Designing a Nanobody Against the Sulfur Carrier Protein FdhD

The target was the bacterial sulfur carrier protein FdhD: MSAGKNTTFYQALHCNKKGVCQIDSIELIGEEPLMIRVEDKPYSVVMRTPGEEVFHAAGICLGEGIVDSPDDFKTIGHDINLDPNIVDIWLTPERKKKIPDLLKRKSYISQTSCGICGKQLIKDLHQVLIPAEDGFKVDIEGIFNCVKMLSKKQNYYPRTRGSHAALLFDDQLEILTFAEDVGRHNALDKAIGKAFMDRTLSKASLLVLSSRISYELVQKAARAHLPMIISKSRPTALAVQMGQSLNMTLACAFEGSKLLVLCGEDRIIKK

The starting nanobody, numbered sequentially along its chain, was: QVQLQESGGGLVQPGGSLRLSCAASGTSSFKYFAGWYRQAPGKERELVASIGTAGRTNYAESVEGRFTISRDNVKNTLYLQMNSLKPEDTAMYYCRDFVTNSWGQGTQVTVSS

Predicted starting complex, target first:
Amino acid sequence: MSAGKNTTFYQALHCNKKGVCQIDSIELIGEEPLMIRVEDKPYSVVMRTPGEEVFHAAGICLGEGIVDSPDDFKTIGHDINLDPNIVDIWLTPERKKKIPDLLKRKSYISQTSCGICGKQLIKDLHQVLIPAEDGFKVDIEGIFNCVKMLSKKQNYYPRTRGSHAALLFDDQLEILTFAEDVGRHNALDKAIGKAFMDRTLSKASLLVLSSRISYELVQKAARAHLPMIISKSRPTALAVQMGQSLNMTLACAFEGSKLLVLCGEDRIIKK
Amino acid sequence: QVQLQESGGGLVQPGGSLRLSCAASGTSSFKYFAGWYRQAPGKERELVASIGTAGRTNYAESVEGRFTISRDNVKNTLYLQMNSLKPEDTAMYYCRDFVTNSWGQGTQVTVSS
Repeated sequence: MSAGKNTTFYQALHCNKKGVCQIDSIELIGEEPLMIRVEDKPYSVVMRTPGEEVFHAAGICLGEGIVDSPDDFKTIGHDINLDPNIVDIWLTPERKKKIPDLLKRKSYISQTSCGICGKQLIKDLHQVLIPAEDGFKVDIEGIFNCVKMLSKKQNYYPRTRGSHAALLFDDQLEILTFAEDVGRHNALDKAIGKAFMDRTLSKASLLVLSSRISYELVQKAARAHLPMIISKSRPTALAVQMGQSLNMTLACAFEGSKLLVLCGEDRIIKK
Repeated sequence: QVQLQESGGGLVQPGGSLRLSCAASGTSSFKYFAGWYRQAPGKERELVASIGTAGRTNYAESVEGRFTISRDNVKNTLYLQMNSLKPEDTAMYYCRDFVTNSWGQGTQVTVSS
């Protein structure tokens, strides 16, 4: 029926400390529900910025183990009435046989931990995740060039200040995919989902995130076999523990010229 | 905006063949997932054939072995080769681009008994 807007203008009262106020027109980031159905049953509802719904859903399916390859989809697309807020997913018979229990859960990614035992969570996730392969290396200047490119690609953030971004590079540091969304998880799922559907995900080697790295973002990256994540904010402690156990490189770039490498420093060429 | 235009329908005798084409204008994602649907009078629109990112095809049981979906990503065109046509294949045929959320206007196929 109606398509959600990726941004919307609002009138707001802009005041200083002295109480002098004026009405400004400001642009705000869009946030709308997306319903994902798998085999004609509700699977997940996520709040996201409208756009790239099929790629978003594909990324979620990869991250949650519903699919391992785009060929596991029989079809993926909007519902028959083309509702922009619904994606319908049908799996091949072969794929359905492999994952009957997964199709019954609502989401295998839980909330960020408040009181959850991190050691047990890492063991559970390690049983379904494969450690990253060695081979990709990058020098420090290459890392900073990739981080700089994230800001150049961001379109919503300068206008709304309300979005996050994910940017994927191949092993030659060429851009594969980019996404921006109100939610950091959505931005990553969209970027991964597009590379997945393009069948270029196997080339992806370096991920740049505008947000901090949480354990959920490490899990999604690990499902995509990404060996390296660079963020603009420090990762969480659990994210670093996961990255270490999965042979990943996690680092954050700060102050325009400094890099903290939290794990996996062998992939970074010093000098 | 993506616009889709089907062509190639018409009247054919049972046992005959037709080839449907769907040309896309503007930005298109036929390289990802695309398909053909049909709708007979008084019935719901049904998926006839689909083709995925690596060229994996899927067919409705009623048309398997008789219909072949294909595409040309250079020409941005989706095809449906329909052989051994039966009166029950009579319907309006629609192409669909699953990623850009687009339908064509349809082309009529009539198989006279």

All structures and effects of sequence changes were inferred from computer predictions, and none was measured.

1. When A54G was introduced into the binder's CDR2, the predicted complex was tighter. Alanine had rested against target R199, whereas glycine only grazed R199 and D71, and the neighboring binder residue T53 gained a hydrogen bond to R199. Removing the methyl group may have let the loop settle more favorably. This mutant became the working design.

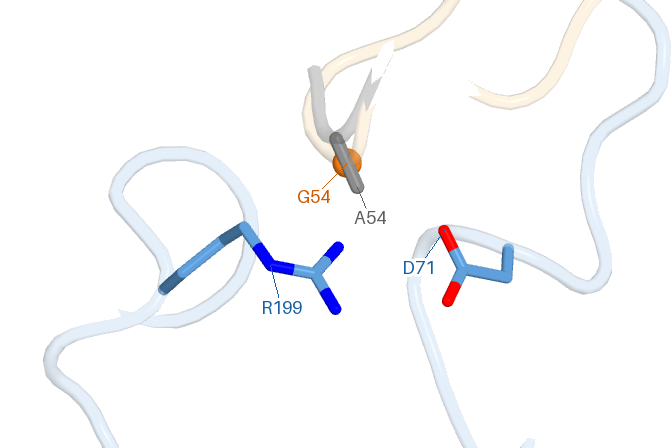
A54G beside target D71 and R199, with the old side chain in gray, the new one in orange and target residues in blue. These views use one predicted model apiece and draw its polar contacts as dashes; the text follows the consensus of the predictions, so the two can differ.

2. Y32G, in CDR1, likely disfavored complex formation to a large degree. Tyrosine had lain against target F55, M197 and D198 and formed a hydrogen bond with D198. Glycine offers neither a ring nor a hydroxyl, and the mutant could not be placed reliably on the target. Y32 was retained.

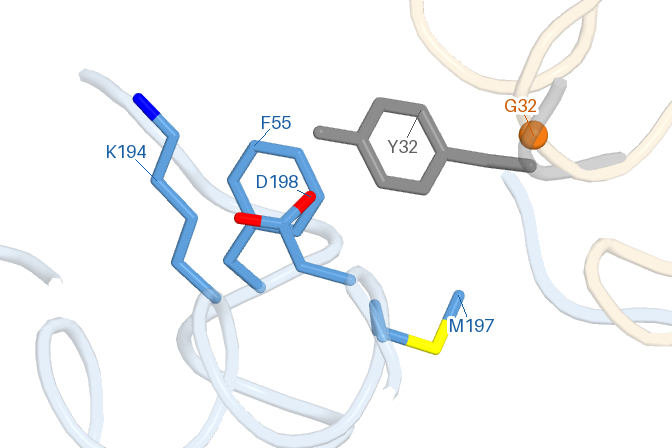
Y32G, overlaid on the earlier design's pose, with target F55, K194, M197 and D198.

3. The mutant combining F33H, F98L and N101T was predicted to be a much weaker binder than the working design. Binder F33 in CDR1 had covered target F73, T75, I76 and M197, while in CDR3, F98 had met target T75, I76 and G77, and N101 had touched target H78. No dependable binding mode emerged. Losing two phenyl rings from one patch was a plausible cause, but no replacement could be blamed individually, and all three were dropped.

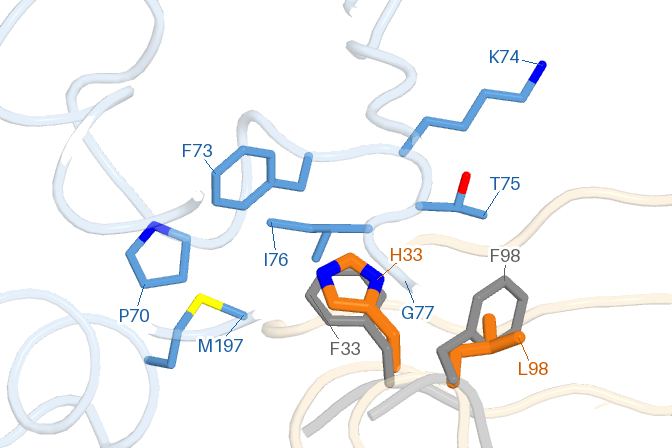
F33H and F98L with target P70, F73, K74, T75, I76, G77 and M197.

4. The Y32L replacement seemed to hurt predicted binding badly and was set aside. Leucine is hydrophobic, but it lacks tyrosine's flat ring and cannot form the hydrogen bond to target D198. As with glycine, the binder's placement became uncertain. The site beside target F55 and M197 apparently needed the ring, the hydroxyl or both.

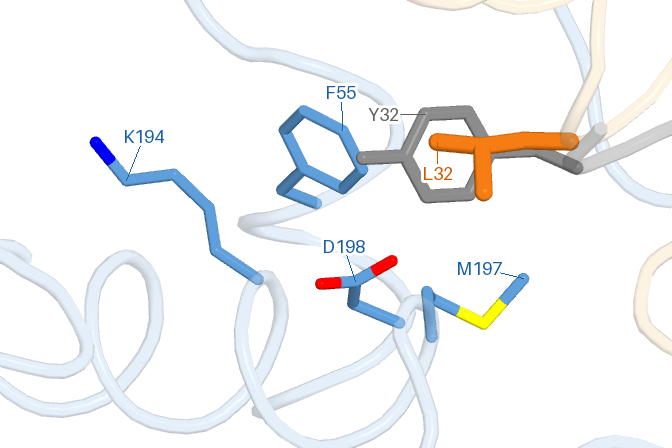
Y32L with target F55, K194, M197 and D198.

5. Modelling V99H, in CDR3, suggested far poorer binding to the target. Valine had nestled against V54 and F55, two hydrophobic residues in a target helix. Histidine is larger and more polar, probably a poor match for that surface, and the mutant had no well-defined position on the target. Valine stayed.

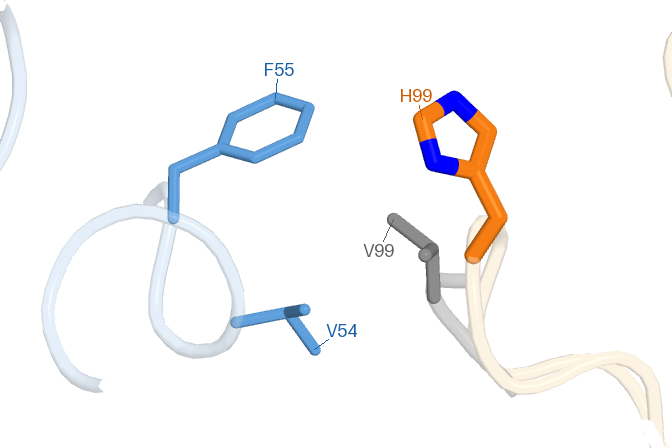
V99H with target V54 and F55.

6. When S50G, G54D and R96P were introduced together, the predicted complex was much weaker. In CDR2, S50 had brushed target K74 and T75, and G54 had lain near target D71 and R199. In CDR3, R96 had formed a hydrogen bond to the backbone of target H78. Proline cannot supply that bond, and aspartate might have been repelled by D71. The mutant yielded no trustworthy complex in which to separate these effects, and it was discarded.

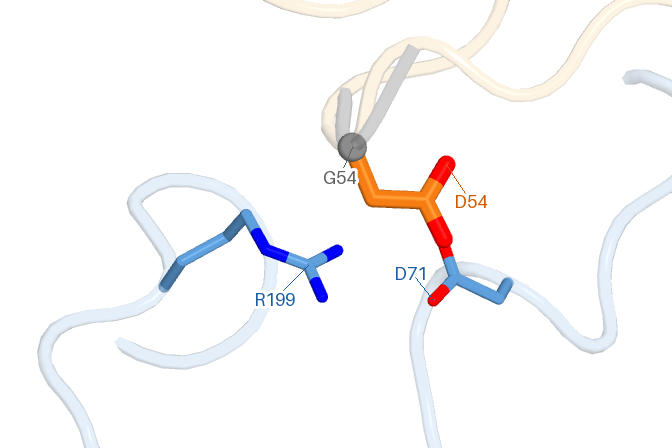
G54D, superimposed on the earlier design's pose, with target D71 and R199.

7. Together, Y32G, F33L and S50F likely disfavored complex formation strongly. They removed both CDR1 rings, which had spanned target F55, F73, T75, I76, M197 and D198, and put a bulky group near target K74 and T75. The binding mode was unresolved. Because Y32G had been so damaging alone, the result said little about the other two replacements, and none was kept.

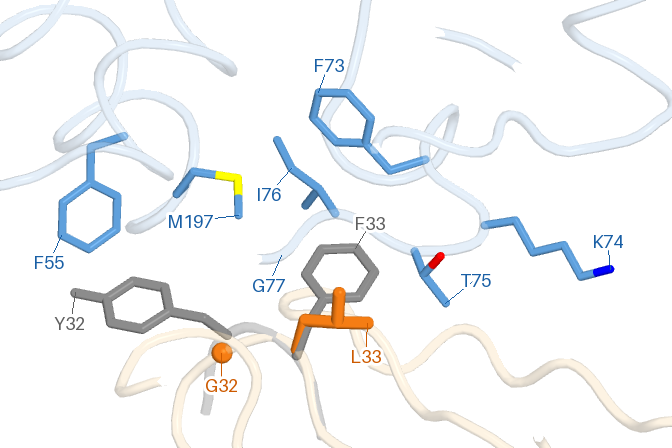
F33L and Y32G, overlaid on the earlier design's pose, with target F55, F73, K74, T75, I76, G77 and M197.

8. The V99I mutant, built from the working design, was expected to be by far the weaker binder. Isoleucine preserves valine's branching and hydrophobicity and adds just one carbon, yet the fit against target V54 and F55 gave way to an uncertain complex. Taken with V99H, this suggested that the site had little spare room. V99 was again retained.

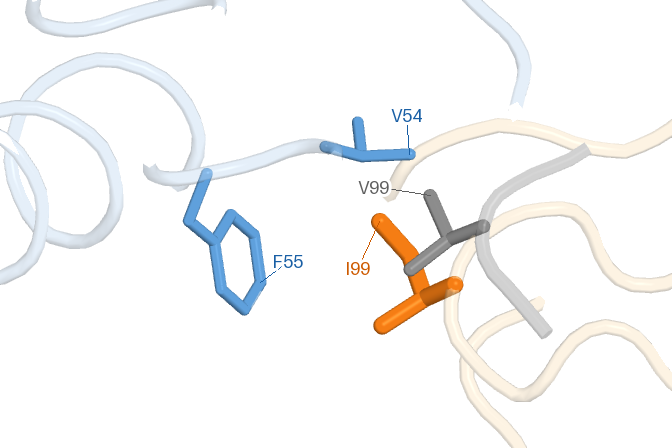
V99I with target V54 and F55.

9. The F98D replacement seemed to do severe harm to predicted binding. The phenyl ring had lain along the target strand at T75, I76 and G77. Aspartate is short and charged, and covering it without a polar partner would be costly. No convincing arrangement of the two proteins was found, and the mutant was not carried forward.

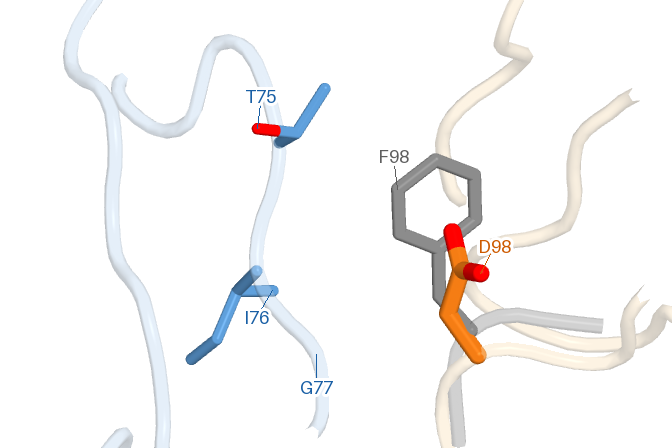
F98D with target T75, I76 and G77.

10. Modelling F98W suggested much poorer binding to the target. Tryptophan kept an aromatic surface available for target T75, I76 and G77, but this mutant also lacked a reliable placement. Since neither a small charged group nor a larger ring served, the position probably depended on shape as well as hydrophobicity. Phenylalanine remained.

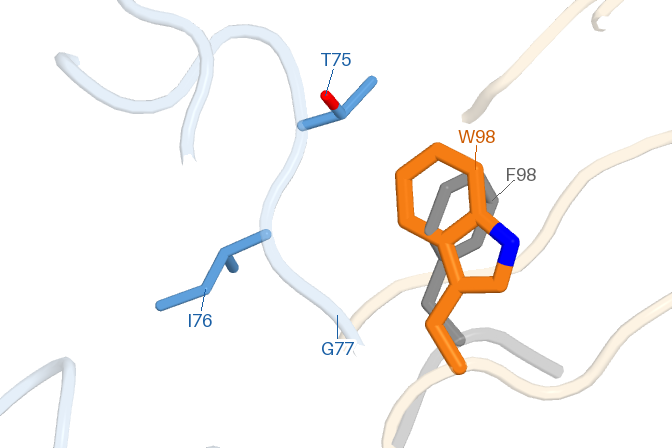
F98W with target T75, I76 and G77.

11. When S50Y was introduced, the computed complex was far weaker. Serine had made only glancing contact with target K74 and T75, so the loss of its contacts hardly explained why the binding mode became uncertain. More likely, tyrosine crowded the target strand or neighboring binder side chains. The working design kept S50.

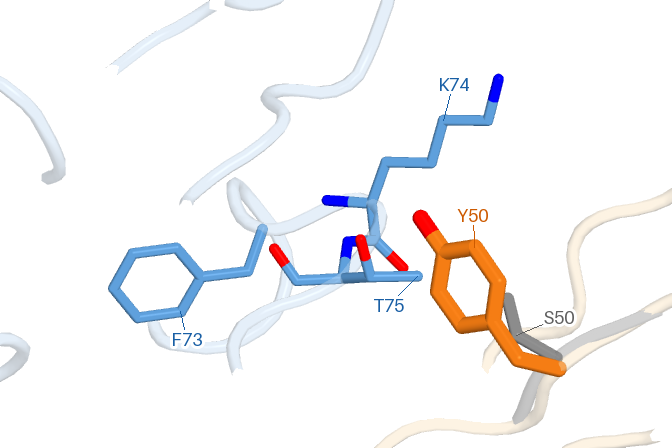
S50Y, superimposed on the earlier design's pose, with target F73, K74 and T75.

12. G54L likely disfavored complex formation markedly. Glycine had just reached target D71 and R199, and with leucine facing these charged residues no credible complex was obtained. The predicted order of glycine, then alanine, then leucine suggested that the loop had little room here or needed glycine's backbone freedom. G54 was kept.

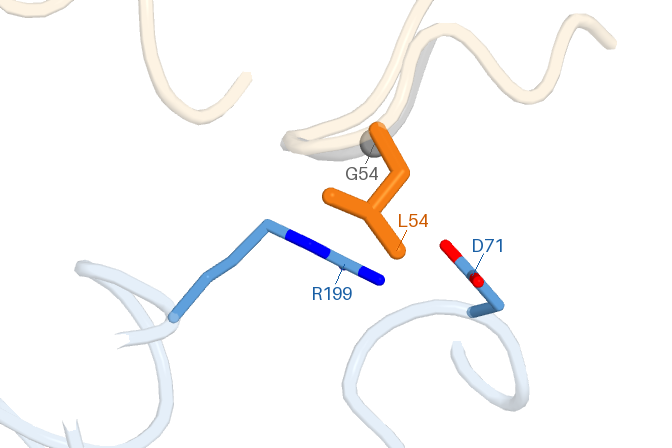
G54L, overlaid on the earlier design's pose, with target D71 and R199.

13. The N58D mutant, altered in CDR2, was predicted to be a much stronger binder than the working design. Aspartate lay against target K74 just as asparagine had. Its negative charge plausibly complemented the lysine, although no salt bridge was seen. Elsewhere, binder N101 and W103 gained hydrogen bonds to the backbone of target L82 and I80, respectively, while binder T53 no longer packed against target M197. This mutant became the working design.

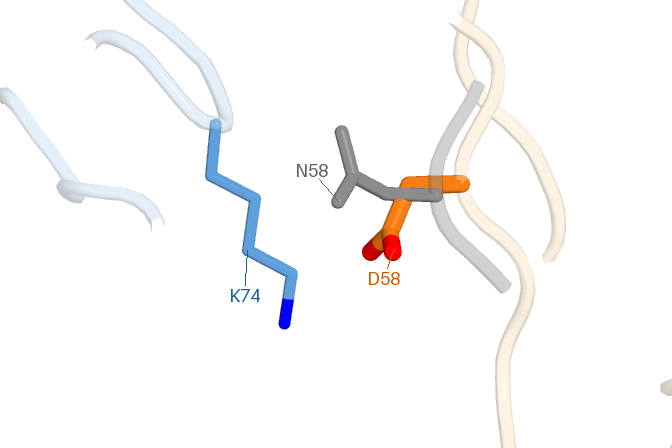
N58D with target K74.

14. The combination of Y32T, F33I and R56N seemed to hurt predicted binding greatly. Smaller branched side chains replaced the CDR1 rings that had covered target F55, M197, D198 and the stretch from F73 to I76. In CDR2, asparagine replaced the arginine that had reached target T92. The binder could no longer be positioned with confidence. This agreed with the earlier losses at position 32, though it isolated no single cause, and the mutant was dropped.

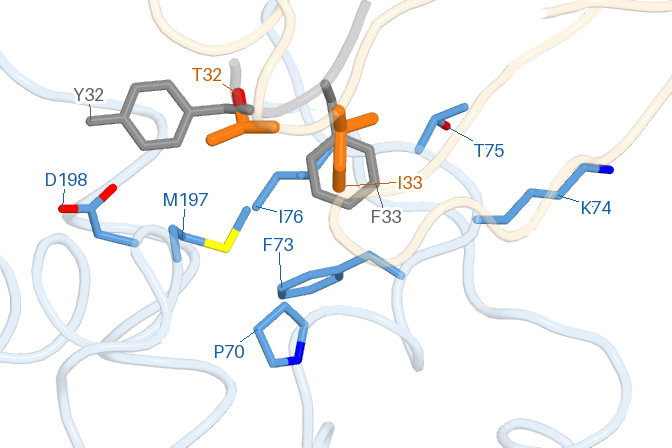
F33I and Y32T with target P70, F73, K74, T75, I76, M197 and D198.

15. Modelling G52N, T53I and S102F together suggested better binding to the target. In CDR2, G52 had made no lasting contact, whereas asparagine formed hydrogen bonds to the backbone of target D71 and F73 and leaned on K74. Isoleucine at 53 gave up threonine's hydrogen bond to the target M197 backbone but fitted against P70, D71 and M197. In CDR3, phenylalanine at 102 only skimmed target L82, as serine had. The backbone of binder G54 also gained a hydrogen bond to target D71, while binder F98 lost contact with target G77. The new contacts pointed toward CDR2, but no replacement was tested alone. All three entered the working design.

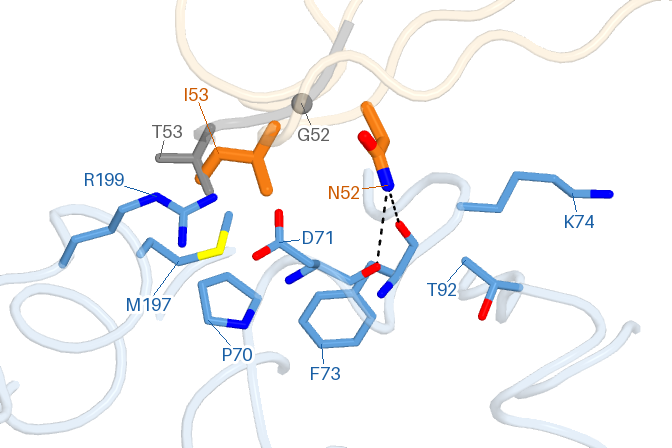
T53I and G52N with target P70, D71, F73, K74, T92, M197 and R199.

16. When R56H was introduced, the predicted complex was far weaker. Arginine had rested against target T92 and formed a salt bridge with target E94, whereas histidine made no consistent contact. Being shorter and mostly uncharged at neutral pH, it probably could neither reach the glutamate nor attract it. R56 was retained.

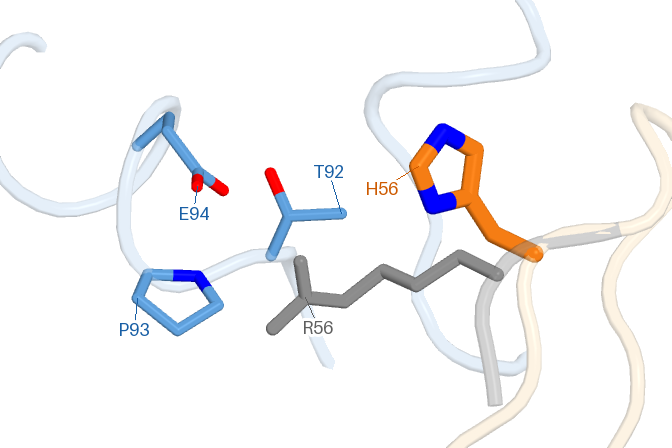
R56H with target T92, P93 and E94.

The best design overall was mutant 15, which carried G52N, T53I, A54G, N58D and S102F. Its interface was modelled with confidence, and it was predicted to bind far better than the starting nanobody.

Its sequence was: QVQLQESGGGLVQPGGSLRLSCAASGTSSFKYFAGWYRQAPGKERELVASINIGGRTDYAESVEGRFTISRDNVKNTLYLQMNSLKPEDTAMYYCRDFVTNFWGQGTQVTVSS

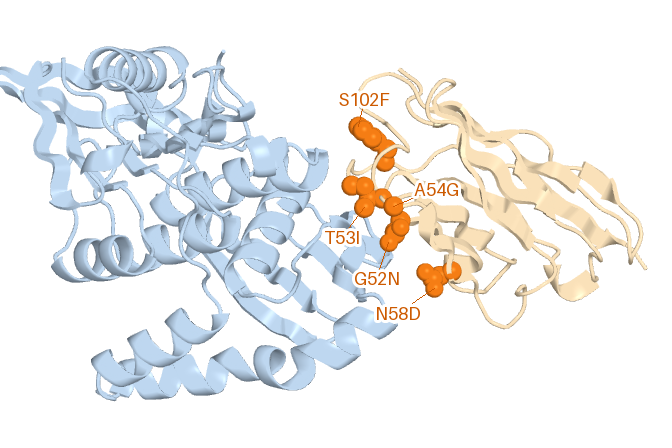
The whole final complex, with the target in pale blue, the binder in pale orange and side chains that differ from the start as orange spheres.

For this target, the predictions favored a closely fitted hydrophobic core: tyrosine at binder position 32 against target F55, M197 and D198, phenylalanine at 98 against target T75, and valine at 99 against target V54 and F55. Binder F33 covered target F73 through I76 and M197, although it was never replaced alone.

In CDR2, the predictions favored glycine at 54 and charges complementary to the target, with arginine at 56 for E94 and aspartate at 58 for K74. Asparagine at 52, bonding to the target backbone, and isoleucine at 53, against target P70 and M197, were supported only as part of a group with F102. Binder R96, N101 and W103 completed the modelled interface through hydrogen bonds to the target backbone at H78, D79, I80 and L82, and the framework residues Y37 and R45 met target I80.

The predictions argued against removing the ring at 32, enlarging 99 even by one carbon, putting aspartate or tryptophan at 98, adding bulk at 50 or 54, and giving up the long, positively charged side chain at 56.